Side-chain recognition of a GPW/gp25 family protein by a helical minibinder

The starting design was a 94-residue minibinder that laid its third and fourth helices against a GPW/gp25 family protein from Enterobacterales. Structures and outcomes alike were computed rather than measured, so every statement about binding is a prediction from a modeled interface.

Target sequence: MSRNTGGALSETAHIRQSVQDILSTPTGTRVMLPEYGSDLQALVDAPDDRLTQIRAVMATAVALDSWEPRITVQAVSVARTAAGRLSIDLAATDTETGKIIALEGLTV

Starting binder sequence: DNGDEEEELKEVLKELIRVIKKNGGGDEEAREVIEMLREIADKMDEDDDDIEEIFEWFKQFLSALKNDPSEFKRYINRLRLLLQAIVKNMDDHQ

Computed backbone of the complex, before any changes:
Amino acid sequence: MSRNTGGALSETAHIRQSVQDILSTPTGTRVMLPEYGSDLQALVDAPDDRLTQIRAVMATAVALDSWEPRITVQAVSVARTAAGRLSIDLAATDTETGKIIALEGLTV
Amino acid sequence: DNGDEEEELKEVLKELIRVIKKNGGGDEEAREVIEMLREIADKMDEDDDDIEEIFEWFKQFLSALKNDPSEFKRYINRLRLLLQAIVKNMDDHQ
């Protein structure tokens, strides 16, 4: 994994990388921190219905609220890709600067 | 008898609104949440398999807001995201 360069674009890239990692890491995977991650992986094979959509939004919100303090999530959109994976788009606010960050195409 | 769950859901929604008003009635995000709770309460005539899980989520939020008011903004934001997802999926069903 490459080092960041330090700057506003670097910070957003670090946030995106962290968010992608949190959402794609099932809880219980990390030995030293078993609470880390999200429950989204359990939803990948679930039926494509509205309750699964709502569950995916909630799993995303809970995970990022717990593990990515540099943002406050403002909106979550969940879709399925052609391959059947979950694709997540976020609108978020940087908690220090107040700037809007769009994180699109996060894949689980 | 089986209508008790719908009546209990409406009571939980009303209690959520009361607690949110008490802890943050001047907050703009809290006002948006209250509006969505009212919208959902008005539309609860739907016979939906989802009602039990949605009811459990609302009860969890009510408990959290009562027990941990210092986390009010965190819970309100999370509740707002839940309500947006519920409303969006009710409208997108068409």

The binder's third helix placed acidic residues beside target Arg50 and Arg55, and aromatic ones against target Leu51, Ile54 and Met58. Its fourth helix followed the same target helix from Arg50 to Asp65 and also touched a neighboring strand at Val73, Gln74 and Ala75. All substitutions were made in the binder, each time in the best design so far, called the parent.

1. The first design changed aspartate 50 to asparagine, leucine 81 to serine and histidine 93 to glutamate. Asp50 had formed a salt bridge with target Arg50 and touched Leu51, Leu81 had rested on target Val73 and Ala75, and His93 had grazed target Arg50. The variant probably bound far worse. No reliable pose emerged, leaving the cause uncertain, although a charge pair and a hydrophobic side chain had been removed together.

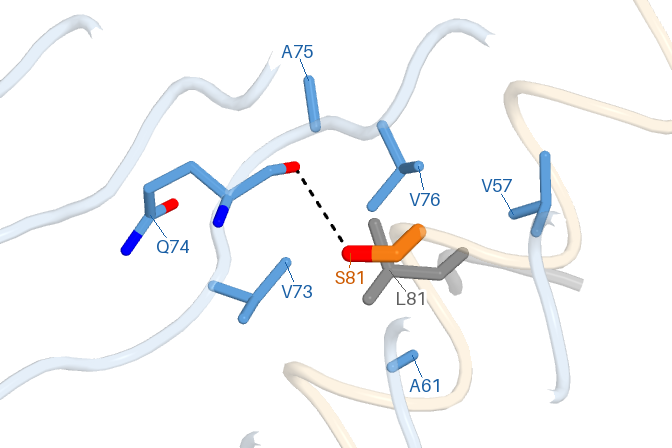
Leucine 81 to serine near target Val73 and Ala75, with the old side chain gray, the new one orange and target residues blue. The close-ups each come from a single predicted structure, whose polar contacts are dashed; the text counts only contacts that most of the models share.

2. Arginine 80 and leucine 82 were each changed to isoleucine. Arg80 had hydrogen-bonded to the backbone of target Val73 and Gln74 and to the Gln74 side chain, while Leu82 had lain against target Met58. The pair gave a severely compromised predicted affinity. Ile82 still met Met58, but Ile80 made no lasting contact. An aliphatic side chain cannot donate hydrogen bonds, so release of the strand was a plausible cause.

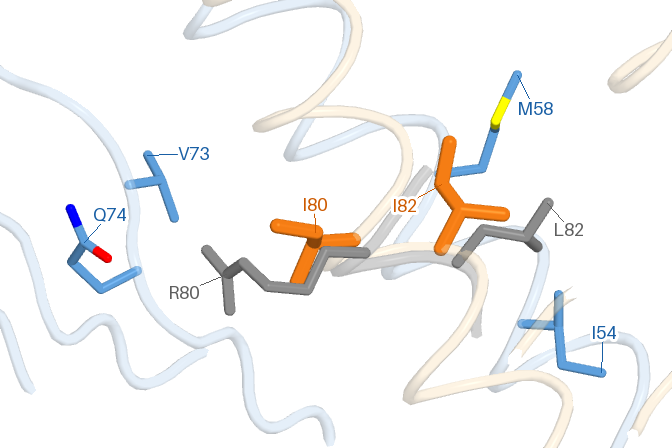
Arginine 80 and leucine 82 to isoleucine, with target Ile54, Met58, Val73 and Gln74.

3. This design took glutamate 53 to aspartate, asparagine 77 to threonine and asparagine 89 to glutamine. Glu53 had engaged target Leu51 and Arg55, Asn77 had hydrogen-bonded to the target Val73 backbone, and Asn89 had touched target Arg50. In silico, affinity declined relative to the parent. Asp53 kept the salt bridge but left Leu51, and Thr77 only brushed Val73. These losses apparently outweighed the extra reach of Gln89 to target Ile54.

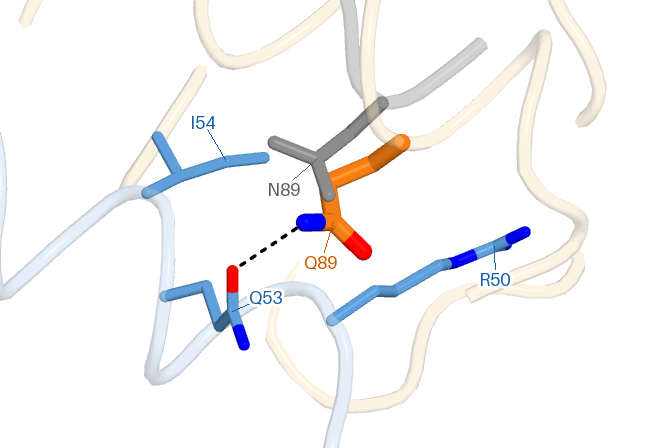
Asparagine 89 to glutamine, with target Arg50, Gln53 and Ile54.

4. Glutamate 53 to arginine was combined with arginine 80 to histidine and leucine 81 to valine. The first position had paired with target Arg55, and the others had held the target strand. Weaker binding was computed. Arg53 put like charge beside Arg55, His80 disengaged, and Val81 kept target Val73 but lost Ala75. Each could have contributed, and a new hydrogen bond from binder Gln84 to the target Gln74 backbone did not appear to compensate.

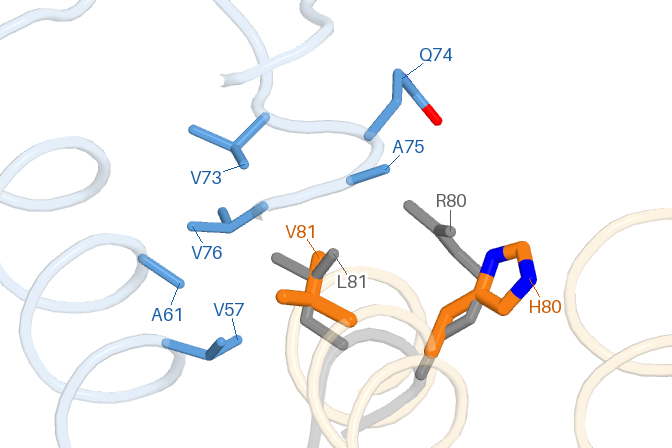
Leucine 81 to valine and arginine 80 to histidine, with target Val73, Gln74 and Ala75.

5. The substitutions were tryptophan 57 to valine, arginine 80 to leucine and asparagine 89 to glutamine. Trp57 had covered target Leu51, Ile54 and Arg55, Arg80 had bonded to the strand, and Asn89 had touched target Arg50. This variant probably bound much worse, and it could not be placed with confidence. Removing a broad aromatic surface along with a hydrogen-bond donor may have loosened both helices.

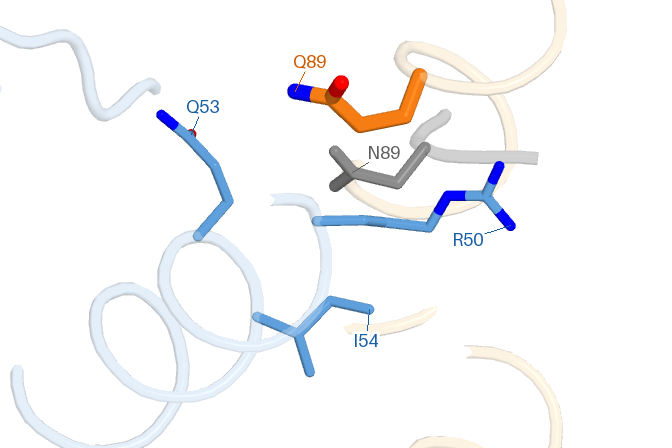
Asparagine 89 to glutamine beside target Arg50, Gln53 and Ile54.

6. Glutamate 29 became lysine, and arginine 78 became leucine. Glu29, on the second helix, had made no lasting contact; Arg78 had touched target Met58 and Val62 and formed a salt bridge with Asp65. Together the substitutions improved predicted affinity, and this design became the parent. Lys29 hydrogen-bonded to target Gln74, and Leu78 settled against target Ala61 and Asp65. Binder Arg74 still paired with Asp65, which perhaps made a second arginine dispensable. Neither substitution was tested alone.

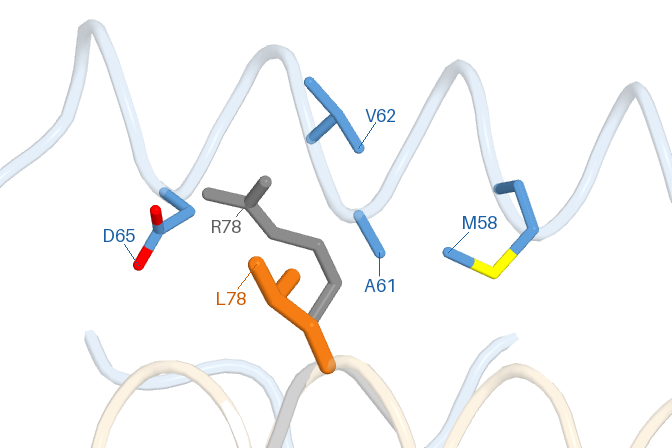
Arginine 78 to leucine, with target Met58, Ala61, Val62 and Asp65.

7. Leucine 82 to glutamine was paired with methionine 90 to isoleucine. Leu82 had rested on target Met58, whereas Met90 had no steady partner. Modeled affinity fell far below the parent's. Gln82 remained against Met58, and Ile90 just reached target Arg50. The contacts explained little, though a polar amide probably suited the methionine surface less well than leucine had.

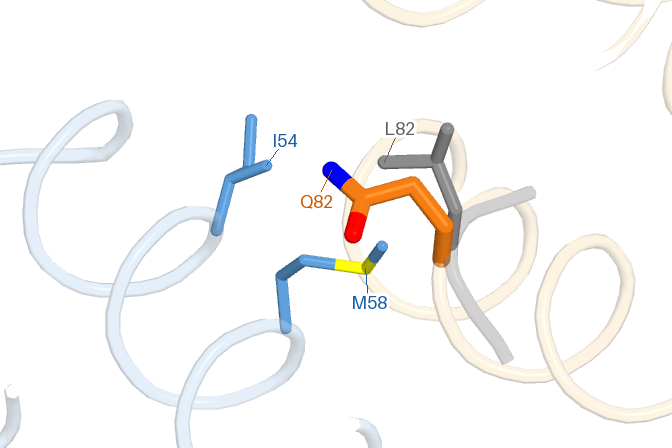
Leucine 82 to glutamine, with target Ile54 and Met58.

8. Aspartate 1 was changed to serine and leucine 81 to isoleucine. Asp1 had been free of the target, while Leu81 in this parent touched target Ala61, Val73 and Ala75. Computed binding was essentially unaltered, and the parent was retained. Ser1 also stayed free, and Ile81 kept Ala61 and Val73 without Ala75. Matching leucine's size and hydrophobicity seemed sufficient.

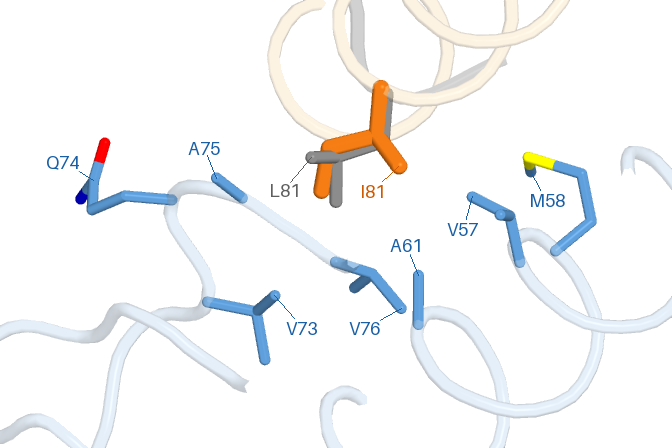
Leucine 81 to isoleucine, with target Ala61, Val73 and Ala75.

9. This design carried tryptophan 57 to methionine, leucine 82 to glutamine and asparagine 89 to alanine. The old residues had touched target Ile54 and Arg55, Met58, and Arg50, respectively. It probably bound far worse. Met57 lost steady contact, Gln82 hydrogen-bonded to the backbone of Ile54 and Met58, and Ala89 met Arg50 and Ile54. Binder Ala85 also left Ile54. The new polar bonds were presumably a poor exchange for nonpolar coverage.

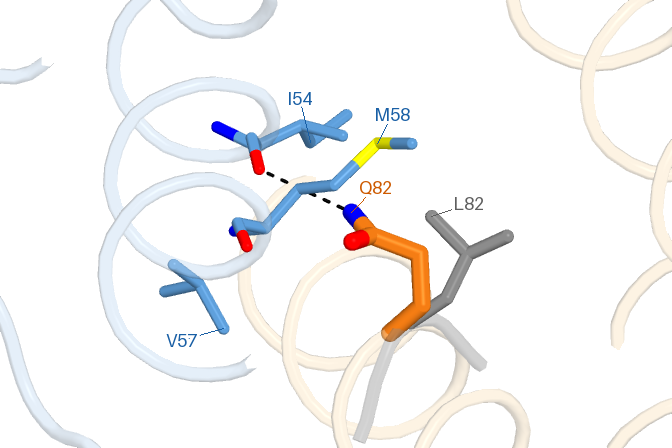
Leucine 82 to glutamine beside target Ile54, Val57 and Met58.

10. Glutamate 53 went to proline, leucine 78 to threonine and arginine 80 to glutamine. Glu53 had engaged target Leu51 and Arg55, Leu78 had met target Ala61 and Asp65, and Arg80 had bonded to target Gln74. Predicted affinity was compromised. Pro53 kept only Leu51, Thr78 shifted to target Met58, and Gln80 made no lasting contact. The lost salt bridge and hydrogen bonds offered likely reasons, and proline may also have strained the helix.

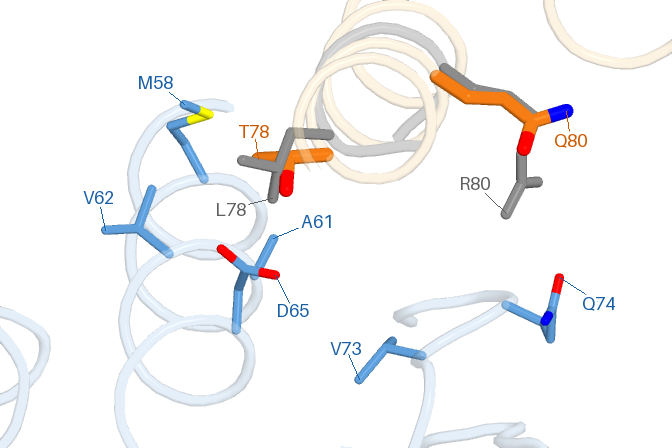
Leucine 78 to threonine and arginine 80 to glutamine, with target Met58, Ala61, Asp65 and Gln74.

11. Leucine 82 to tryptophan accompanied alanine 85 to leucine and asparagine 89 to glutamate. Leu82 had touched target Met58, Ala85 had sat against target Ile54 and Val57, and Asn89 had met target Arg50. In silico, affinity dropped steeply, with no dependable pose. Two enlarged side chains on one helical face may have left too little room for the target helix.

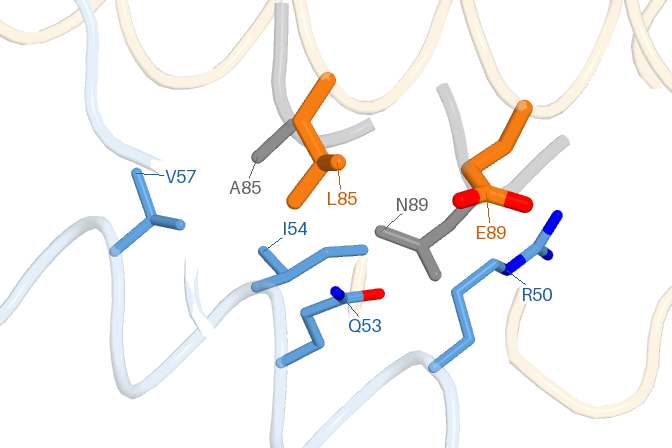
Alanine 85 to leucine and asparagine 89 to glutamate, with target Arg50, Gln53, Ile54 and Val57.

12. Aspartate 50, the partner of target Arg50 and Leu51, became glutamine, and leucine 81, lodged among target Ala61, Val73 and Ala75, became serine. Much weaker binding was computed. Gln50 exchanged the salt bridge for hydrogen bonds to target Asp49 and the Leu51 backbone. Ser81 only skimmed its surroundings, and binder Lys29 lost target Gln74. Serine was probably too small and polar for this recess, although its effect was not isolated.

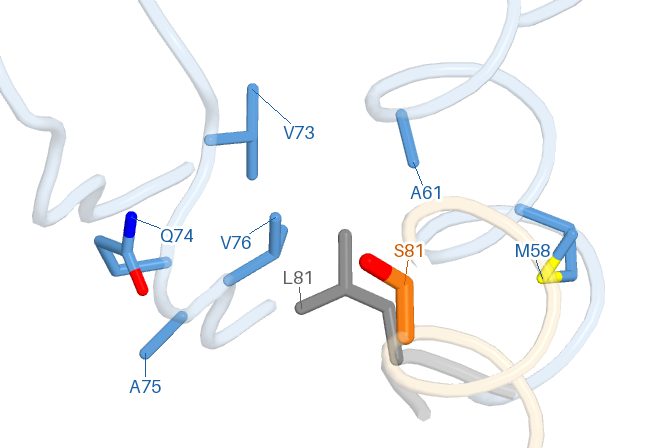
Leucine 81 to serine, with target Met58, Ala61, Val73 and Ala75.

13. The substitutions were arginine 74 to tyrosine, leucine 81 to methionine and asparagine 89 to tyrosine. Arg74 had formed a salt bridge with target Asp65, Leu81 had filled the recess beside the strand, and Asn89 had touched target Arg50. The variant probably bound far worse. Met81 kept leucine's partners and added target Gln74, while Tyr89 spread over target Asp49, Arg50 and Ile54. Tyr74 touched Asp65 but could not pair with its charge, a loss that may have outweighed the added contacts.

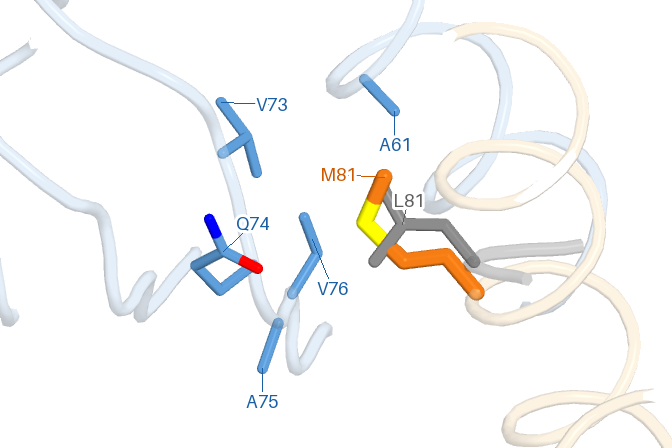
Leucine 81 to methionine, with target Ala61, Val73, Gln74 and Ala75.

14. Leucine 78, against target Ala61 and Asp65, was changed to tyrosine, and alanine 85, against target Ile54 and Val57, to isoleucine. The pair gave a greatly compromised predicted affinity. Tyr78 added target Met58 and Val62 and hydrogen-bonded to Asp65, while Ile85 kept alanine's partners. However, binder Leu81, Leu82 and Ile86 lost target Val73, Met58 and Ile54, respectively, suggesting that the added bulk propped the helix away.

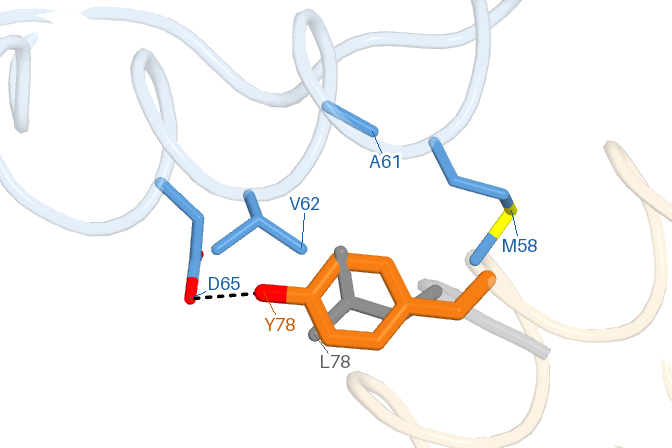
Leucine 78 to tyrosine, with target Met58, Ala61, Val62 and Asp65.

15. This design changed glutamate 53 to aspartate, tryptophan 57 to glutamine and arginine 74 to tyrosine. Glu53 and Arg74 had formed salt bridges with target Arg55 and Asp65, and Trp57 had covered target Ile54 and Arg55. Modeled affinity declined sharply. Asp53 preserved its contacts, but Gln57 merely grazed target Met58, and Tyr74 offered Asp65 a hydrogen bond in place of a charge. The latter two were the likelier causes.

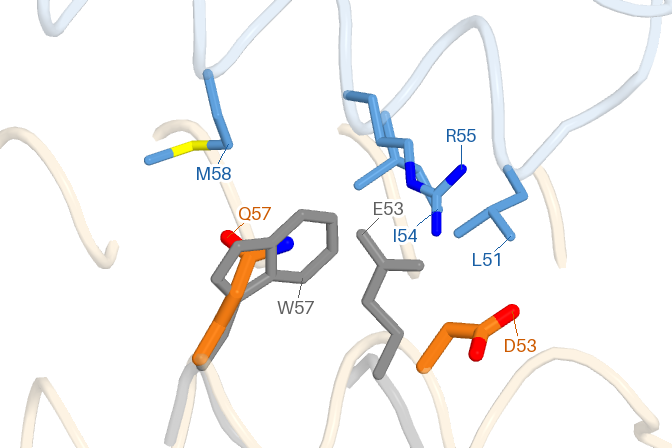
Glutamate 53 to aspartate and tryptophan 57 to glutamine, with target Leu51, Ile54, Arg55 and Met58.

16. Glutamate 53 to aspartate and arginine 74 to tyrosine, at the salt bridges to target Arg55 and Asp65, were joined by leucine 81 to lysine, at the recess by target Val73. Far weaker binding was computed, and no trustworthy pose was found. Placing a charge in a nonpolar recess would be costly and may have compounded the removal of Arg74.

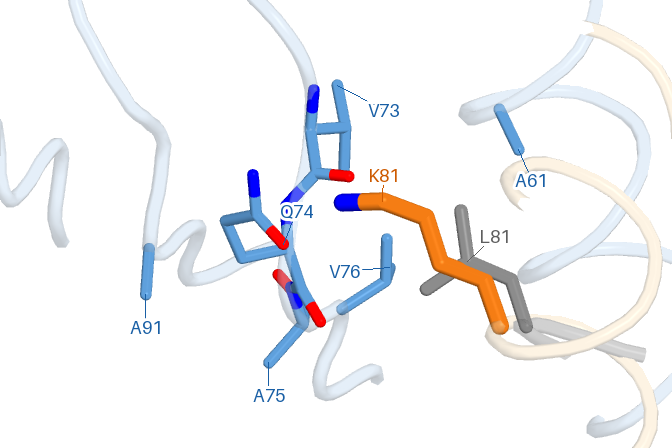
Leucine 81 to lysine, overlaid on the parent's pose, with target Ala61, Val73 and Ala75.

17. Glutamate 53 became tryptophan, while tryptophan 57 and asparagine 89 each became glutamate. Glu53 had engaged target Leu51 and Arg55, Trp57 target Ile54 and Arg55, and Asn89 target Arg50. The variant probably bound about equally well, and the parent was retained. Glu57 made no steady contact, but Trp53 covered Leu51, Ile54 and Arg55, and Glu89 touched target Arg50, Gln53 and Ile54. The aromatic ring seemed able to serve from one helical turn away.

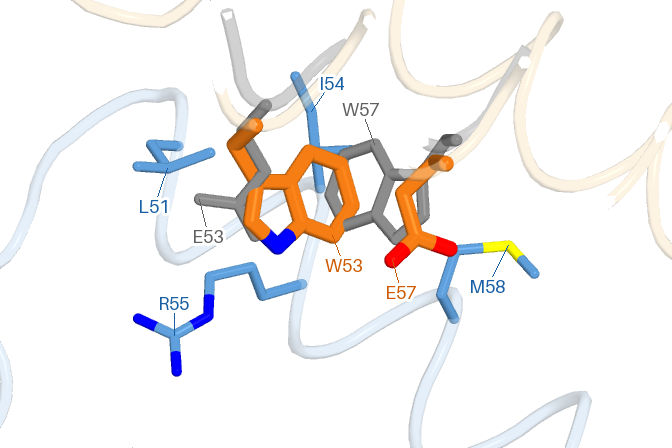
Glutamate 53 to tryptophan and tryptophan 57 to glutamate, with target Leu51, Ile54, Arg55 and Met58.

18. Aspartate 50 to phenylalanine was combined with asparagine 89 to alanine and methionine 90 to isoleucine. Asp50 had engaged target Arg50 and Leu51, Asn89 had touched that same arginine, and Met90 had no steady partner. Predicted affinity improved, and this design became the parent. Phe50 lay across target Arg50, Leu51 and Ile54, Ala89 met Arg50 and Ile54, and Ile90 grazed Arg50. Binder Trp57 left Ile54 and Arg55, and Ile86 also left Ile54. Nonpolar coverage apparently more than repaid the lost salt bridge, though no single substitution could be credited.

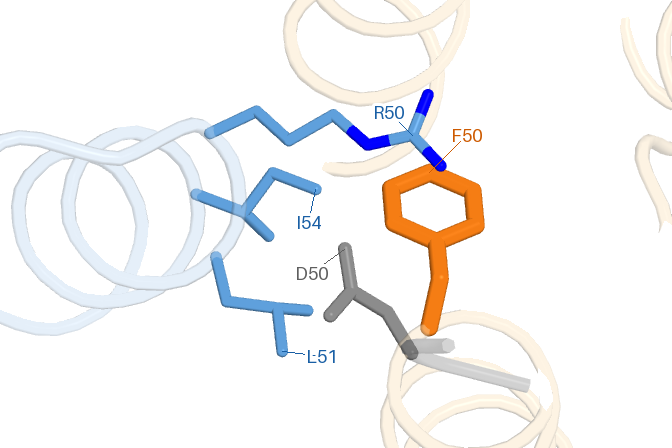
Aspartate 50 to phenylalanine, with target Arg50, Leu51 and Ile54.

Design 18 was the best overall, with a confidently modeled interface and far better predicted binding than the start. It carried Lys29 and Leu78 from design 6, together with Phe50, Ala89 and Ile90.

Final binder sequence: DNGDEEEELKEVLKELIRVIKKNGGGDEKAREVIEMLREIADKMDEDDDFIEEIFEWFKQFLSALKNDPSEFKRYINLLRLLLQAIVKAIDDHQ

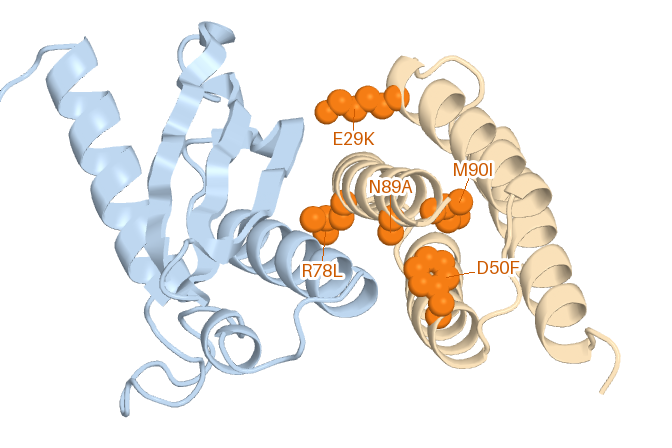
The final complex, with the target pale blue, the binder pale orange and side chains differing from the start as orange spheres.

The predictions favored nonpolar coverage of the target helix, although grouped substitutions left individual contributions uncertain. Target Leu51, Ile54 and Met58 suited aromatic side chains from the binder's third helix, at positions 50, 57 and 61, and tryptophan was given up without predicted loss only when it reappeared at 53. On the fourth helix, the preferred residues were leucine at 78 and 82, leucine or isoleucine at 81, and alanine at 85. The best design also had alanine at 89.

Around this core, the models favored binder Arg74 opposite target Asp65, Glu53 opposite target Arg55, and hydrogen-bond donors to the target strand from Lys29, Asn77 and Arg80. They argued against replacing Arg74 or Arg80, putting polar residues at 81 or 82, and adding bulk at 85 or an aromatic ring at 78 or 82, where close fit seemed to matter more than additional contacts.